The target is 5-formyltetrahydrofolate cyclo-ligase, an enzyme of folate metabolism, from Flavobacterium. The binder is a 112-residue nanobody.

Target sequence: MRCTICLSKSRLRSNHNSIKMTDKNSLRALYKKKRLELTLAELTKANSRIFEQFQKIDFSECNLIHLYTPIAKWNEPDTVLLRDFLYAIGKRCATGIVVENSTEMQQVEIFHDTQFRKNNWDIPEPVEAKTIAVSEIDLVVVPLLCCDKEGNRVGYGKGFYDVFLRKCKPNVQAIGLSFFEPLREVISAEAHDVKLSGLLSPNQFYRF

Starting nanobody: EVQLVESGGGLVQAGGSLRLSCVASGITLEDQIMAWYRQPPGNERDWVATIYYSGTWYADSVKGRFTVSRDNAKNTLYLQMNSLEPEDTATYYCWDATEHIWGQGTLVTVSS

The site is largely helical, comprising the target's Phe51, Gln55, Leu81, Asp84, Phe85, Tyr87, Ala88 and Ile89, with Gly90 and His112 in loops. Numbering runs sequentially along each chain and follows no antibody scheme.

Every structure and binding effect described here is computed, not measured. Each step makes one or more swaps in the template, the best nanobody so far.

What does E99D, in CDR3, do to the starting design?

Prediction: The swap is tolerated, ranking about the same. Neither acidic side chain keeps steady contact with the target, which may be why length matters little. The template stays.

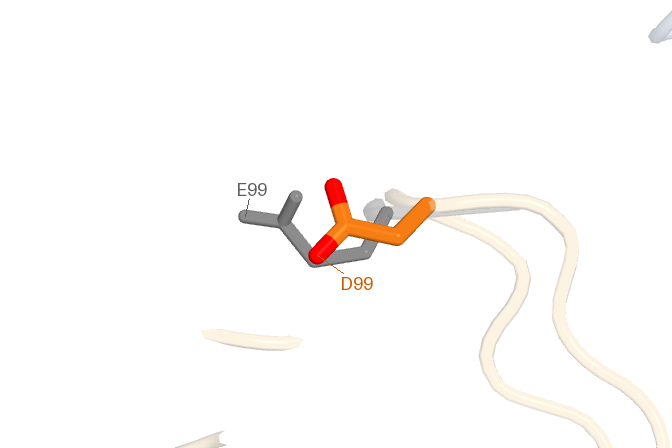
E99D, with no target residue near enough to draw; close-ups show old side chains gray, new ones orange and target residues blue. Dashes in these pictures mark polar contacts in a single prediction; the text counts only contacts that most of the models share.

How does W57K, in CDR2, fare?

Prediction: It ranks far worse, with no reliable docking. Tryptophan lies against the target's Phe85 and Ile89, and a slim, charged lysine is probably poor cover for that hydrophobic surface.

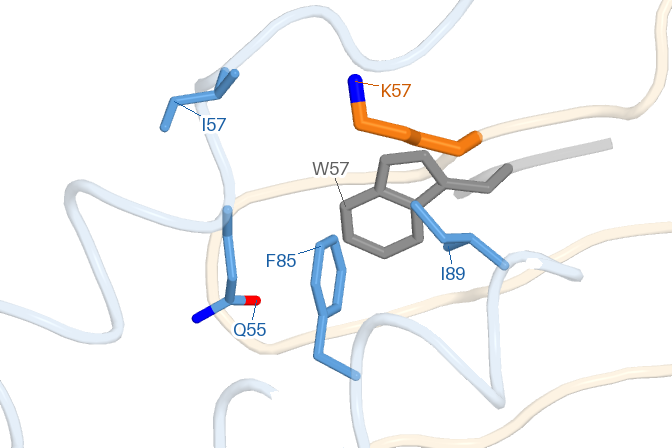
W57K with the target's Gln55, Ile57, Phe85 and Ile89.

What about I33V in CDR1 together with H100Q in CDR3?

Prediction: Expect a much weaker binder, whose placement is uncertain. The template's Ile33 touches target Phe51, Asp84 and Phe85, while its His100 hydrogen-bonds to Asp84. Either swap could be responsible.

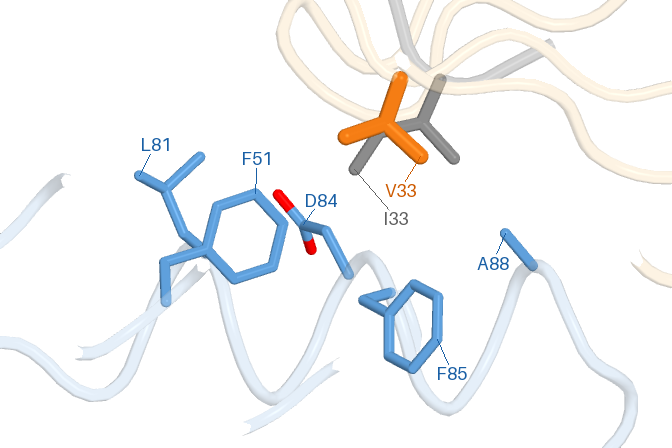
I33V near target Phe51, Asp84, Phe85 and Ala88.

What follows from Q32K and I33L in CDR1, plus G55N in CDR2?

Prediction: Predicted affinity is higher, and this becomes the template. Leucine keeps isoleucine's contacts and adds target Ala88. The binder's Asn55 hydrogen-bonds to target Gln55, amide to amide, where glycine had no steady contact. Position 32 has no lasting contact before or after. The two new interactions plausibly help, but no swap is tested alone.

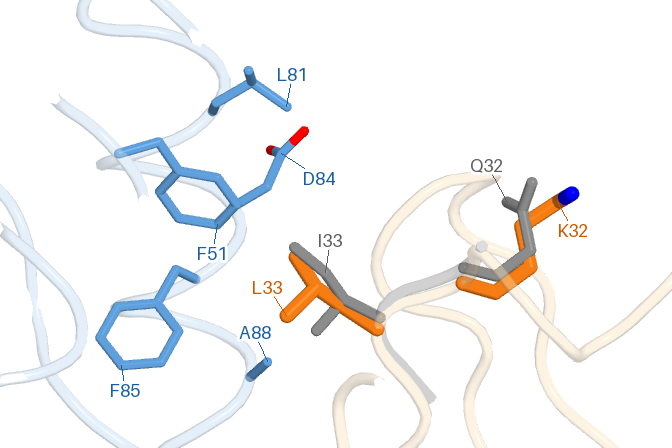
I33L and Q32K with target Phe51, Asp84, Phe85 and Ala88.

What is the effect of Y52I in CDR2?

Prediction: The swap is highly damaging. Tyrosine rests on target Phe51 and Gln55, whereas isoleucine keeps only Phe51. The long, flat side chain seems needed to span both.

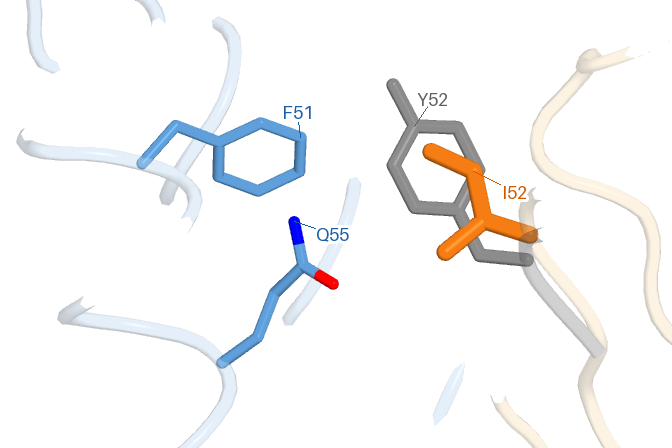
Y52I beside target Phe51 and Gln55.

And T98N, in CDR3?

Prediction: It is advantageous and joins the template. Threonine only grazes target Asp84, but asparagine hydrogen-bonds to it. The amide probably has the reach to serve as a donor to this acid.

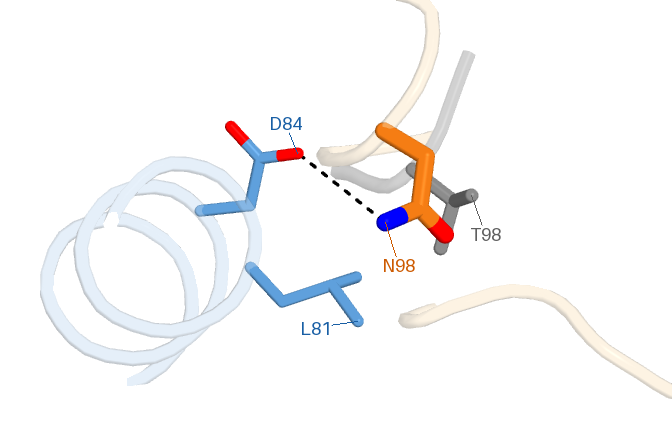
T98N beside target Leu81 and Asp84.

How do L33V and N55L fare together?

Prediction: They rank far worse, and no dependable complex emerges. The binder's Leu33 now contacts target Asp84, Phe85 and Ala88, which a shorter valine may struggle to span. Leucine at binder position 55 cannot make the side-chain hydrogen bond to target Gln55. Both losses may contribute.

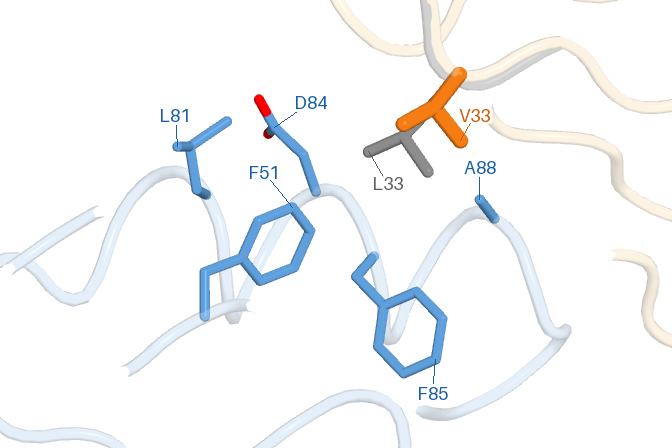
L33V overlaid on the template's pose, near target Asp84, Phe85 and Ala88.

What happens with T50L in CDR2?

Prediction: Predicted affinity is much lower, and the docking is uncertain. Threonine hydrogen-bonds to the backbone of target Ala88 and nestles against Ala88 and Ile89. Leucine lacks the hydroxyl and may also be too bulky.

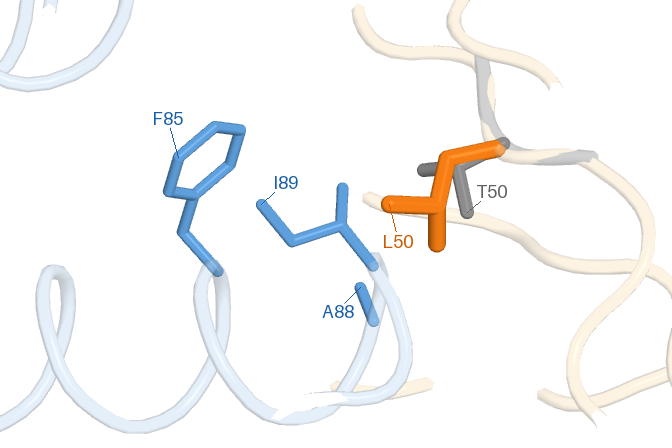
T50L overlaid on the template's pose, with target Phe85, Ala88 and Ile89.

What does A97S do in CDR3?

Prediction: The variant ranks far worse. Alanine sits against target Ala88, while serine merely brushes Asp84. The binder's Trp95 picks up Ala88, but its Asn98 loses the hydrogen bond to Asp84. Adding a hydroxyl at this nonpolar contact appears to unsettle the loop.

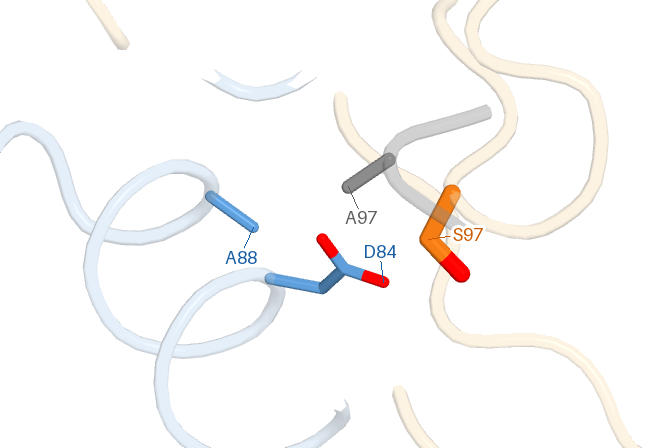
A97S with target Asp84 and Ala88.

How does H100T compare with the template?

Prediction: It is expected to be a weaker binder. In this template, the binder's His100 leans on target His112. Threonine keeps that contact and adds a hydrogen bond to it, so the contacts do not explain the decline.

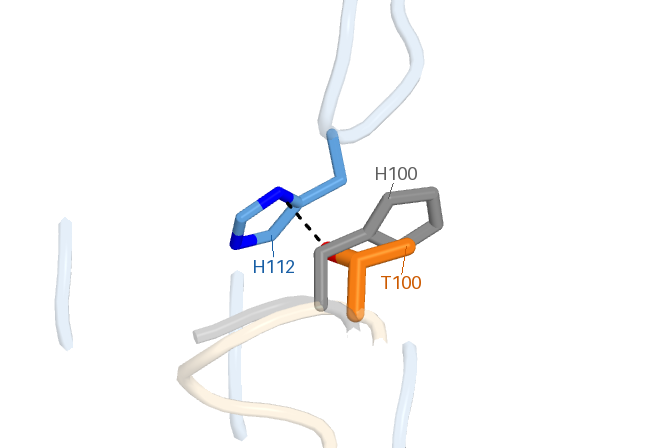
H100T next to target His112.

What comes of L33F with E99Q?

Prediction: The pair is very damaging. Compared with leucine, phenylalanine gains target Phe51, keeps Phe85 and Ala88, and loses Asp84. Gln99 lacks glutamate's faint contact with target His112, and the binder's Asn98 again loses its bond to Asp84. The ring may shift the interface, though its effect is not isolated.

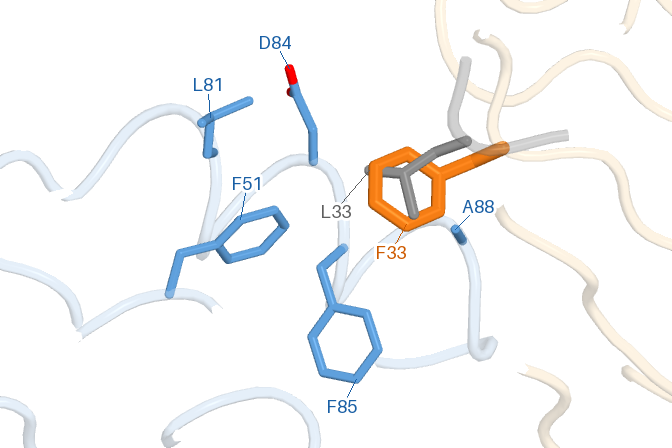
L33F among target Phe51, Asp84, Phe85 and Ala88.

What about W57F with H100R?

Prediction: Predicted affinity is far lower, with no trustworthy placement. The template's Trp57 covers target Gln55, Phe85 and Ile89, perhaps too much surface for a single ring. Arginine also puts a long, charged chain where histidine meets target His112. The two effects cannot be separated.

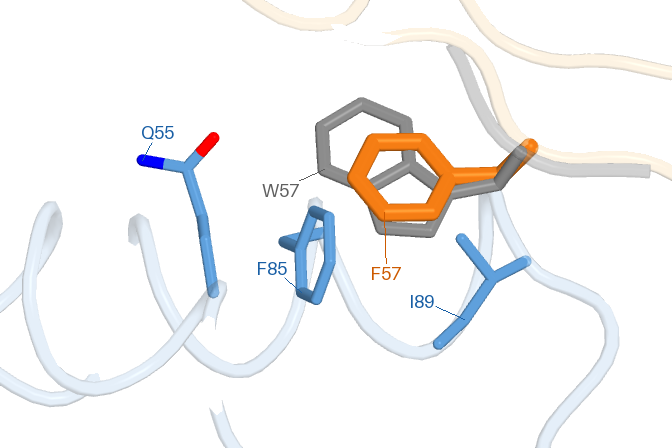
W57F with target Gln55, Phe85 and Ile89.

How does L33G fare on its own?

Prediction: It ranks far worse and cannot be docked reliably. Glycine removes the side chain that contacts target Asp84, Phe85 and Ala88, probably leaving a gap in the interface.

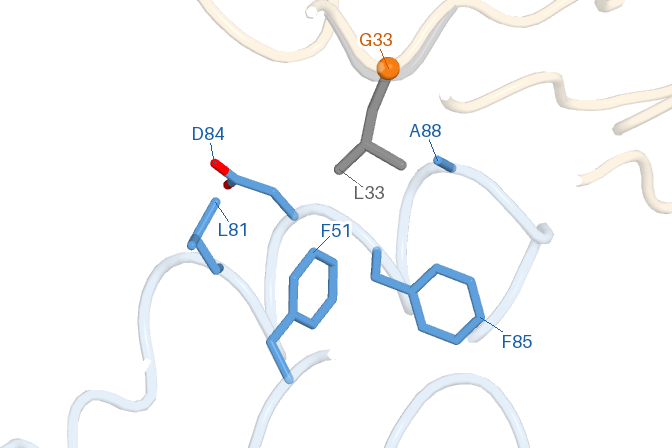
L33G overlaid on the template's pose, near target Asp84, Phe85 and Ala88.

What follows from W95K, A97S and N98M, all in CDR3?

Prediction: A far weaker binder is expected, with no convincing complex. The swaps replace the tryptophan on target Tyr87, the alanine on Ala88 and the donor to Asp84. A97S is already very damaging alone, so this says little about the other two.

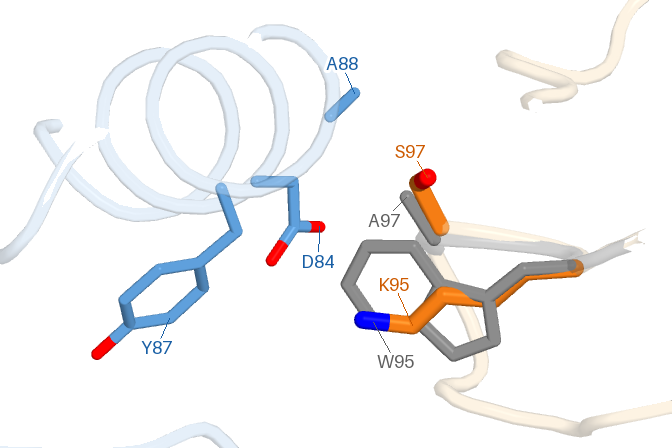
W95K and A97S overlaid on the template's pose, with target Asp84, Tyr87 and Ala88.

What happens when L33V accompanies N98D?

Prediction: The combination ranks far worse, and its position on the target is unresolved. Aspartate replaces the donor to target Asp84 with a like charge that probably repels it. Valine may also loosen leucine's packing on Phe85 and Ala88, although it is never tested alone.

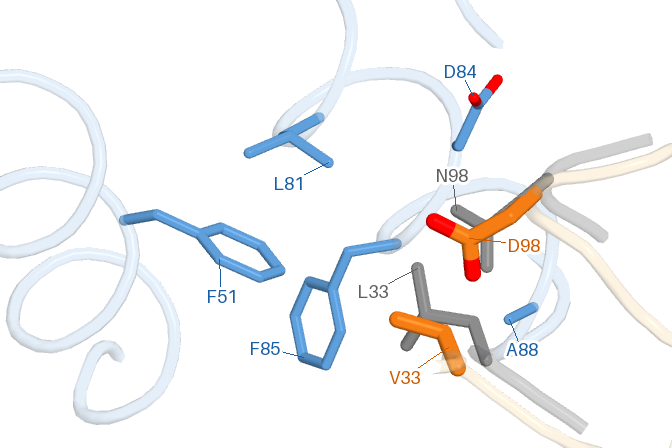
L33V and N98D near target Asp84, Phe85 and Ala88.

What do E99D and H100N do together?

Prediction: Predicted affinity is higher, and both swaps enter the template. The binder's Asn100 contacts target His112 as histidine did, and its Trp95 now reaches His112 too. Asp99 gives up glutamate's marginal contact there. Since E99D alone made little difference on the starting template, H100N is the likelier cause, perhaps by letting CDR3 settle closer.

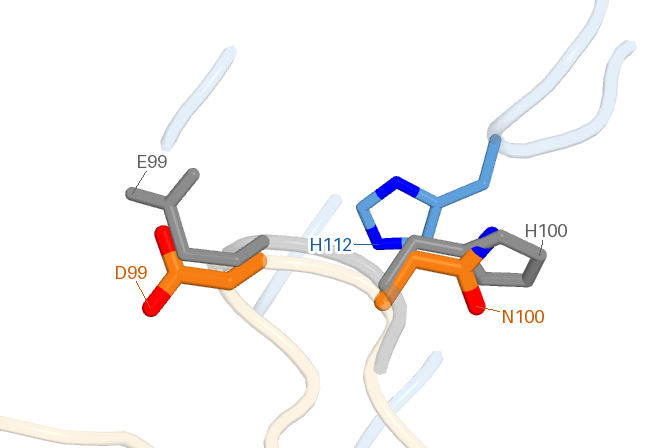
H100N and E99D with target His112.

How do T50I and Y52F fare in CDR2?

Prediction: They are severely damaging, leaving the docking in doubt. Each removes a hydroxyl, one from the threonine bonded to target Ala88's backbone and one from the tyrosine lying on Phe51 and Gln55. Losing the threonine's bond would fit the T50L result, but Y52F may contribute.

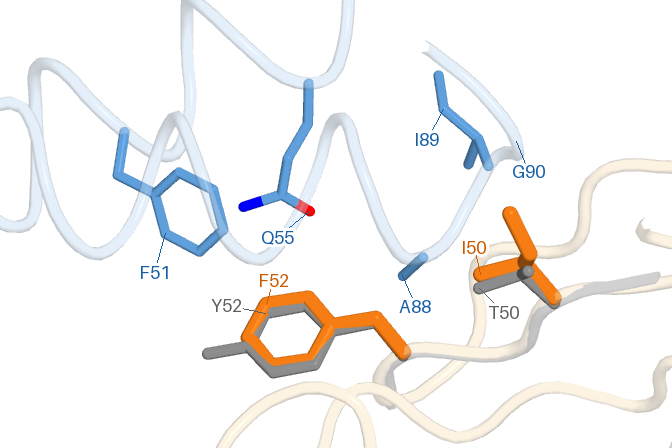
Y52F and T50I overlaid on the template's pose, with target Phe51, Gln55, Ala88 and Ile89.

What about L33I with N100H, which restore two starting residues?

Prediction: This ranks worse. Isoleucine trades leucine's contact with target Ala88 for Phe51, while histidine still touches target His112. The binder's Trp47 gains packing on Ala88, but its Ala97 loses a backbone hydrogen bond to His112. That loss may matter, though neither swap can be singled out.

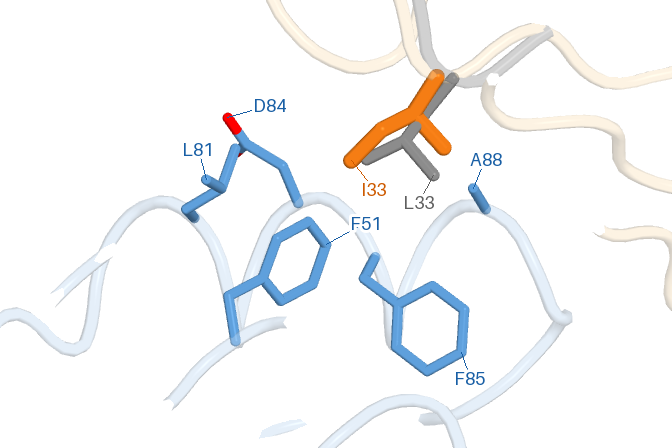
L33I with target Phe51, Asp84, Phe85 and Ala88.

The best design overall carries Q32K, I33L, G55N, T98N, E99D and H100N. It ranks far better than the start, and its interface is predicted with confidence.

Final nanobody: EVQLVESGGGLVQAGGSLRLSCVASGITLEDKLMAWYRQPPGNERDWVATIYYSNTWYADSVKGRFTVSRDNAKNTLYLQMNSLEPEDTATYYCWDANDNIWGQGTLVTVSS

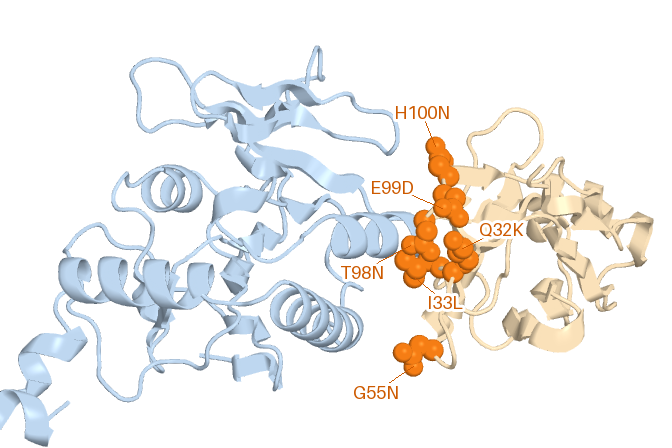
The final complex, with the target pale blue, the binder pale orange and side chains that differ from the start as orange spheres.

The predictions favor close-fitting cover for the target's hydrophobic patch. That means leucine at binder position 33 against Phe85 and Ala88, tryptophan at 57 over Phe85 and Ile89, tyrosine at 52 across Phe51 and Gln55, and alanine at 97 against Ala88.

They also favor short, neutral hydrogen-bonding side chains: the binder's Thr50 for the backbone of Ala88, Asn55 for Gln55 and Asn98 for Asp84. Near target His112, the preferred design has Asn100, along with Trp95, which also touches target Tyr87. The framework's Tyr37 and Trp47 bond to the backbone of target Tyr87 and Ala88, but neither is varied.

The clearest things to avoid, each predicted to be damaging alone, are glycine at binder position 33, leucine at 50, isoleucine at 52, lysine at 57, serine at 97 and threonine at 100. Combined swaps also suggest caution with valine or phenylalanine at 33, and with an acid facing target Asp84.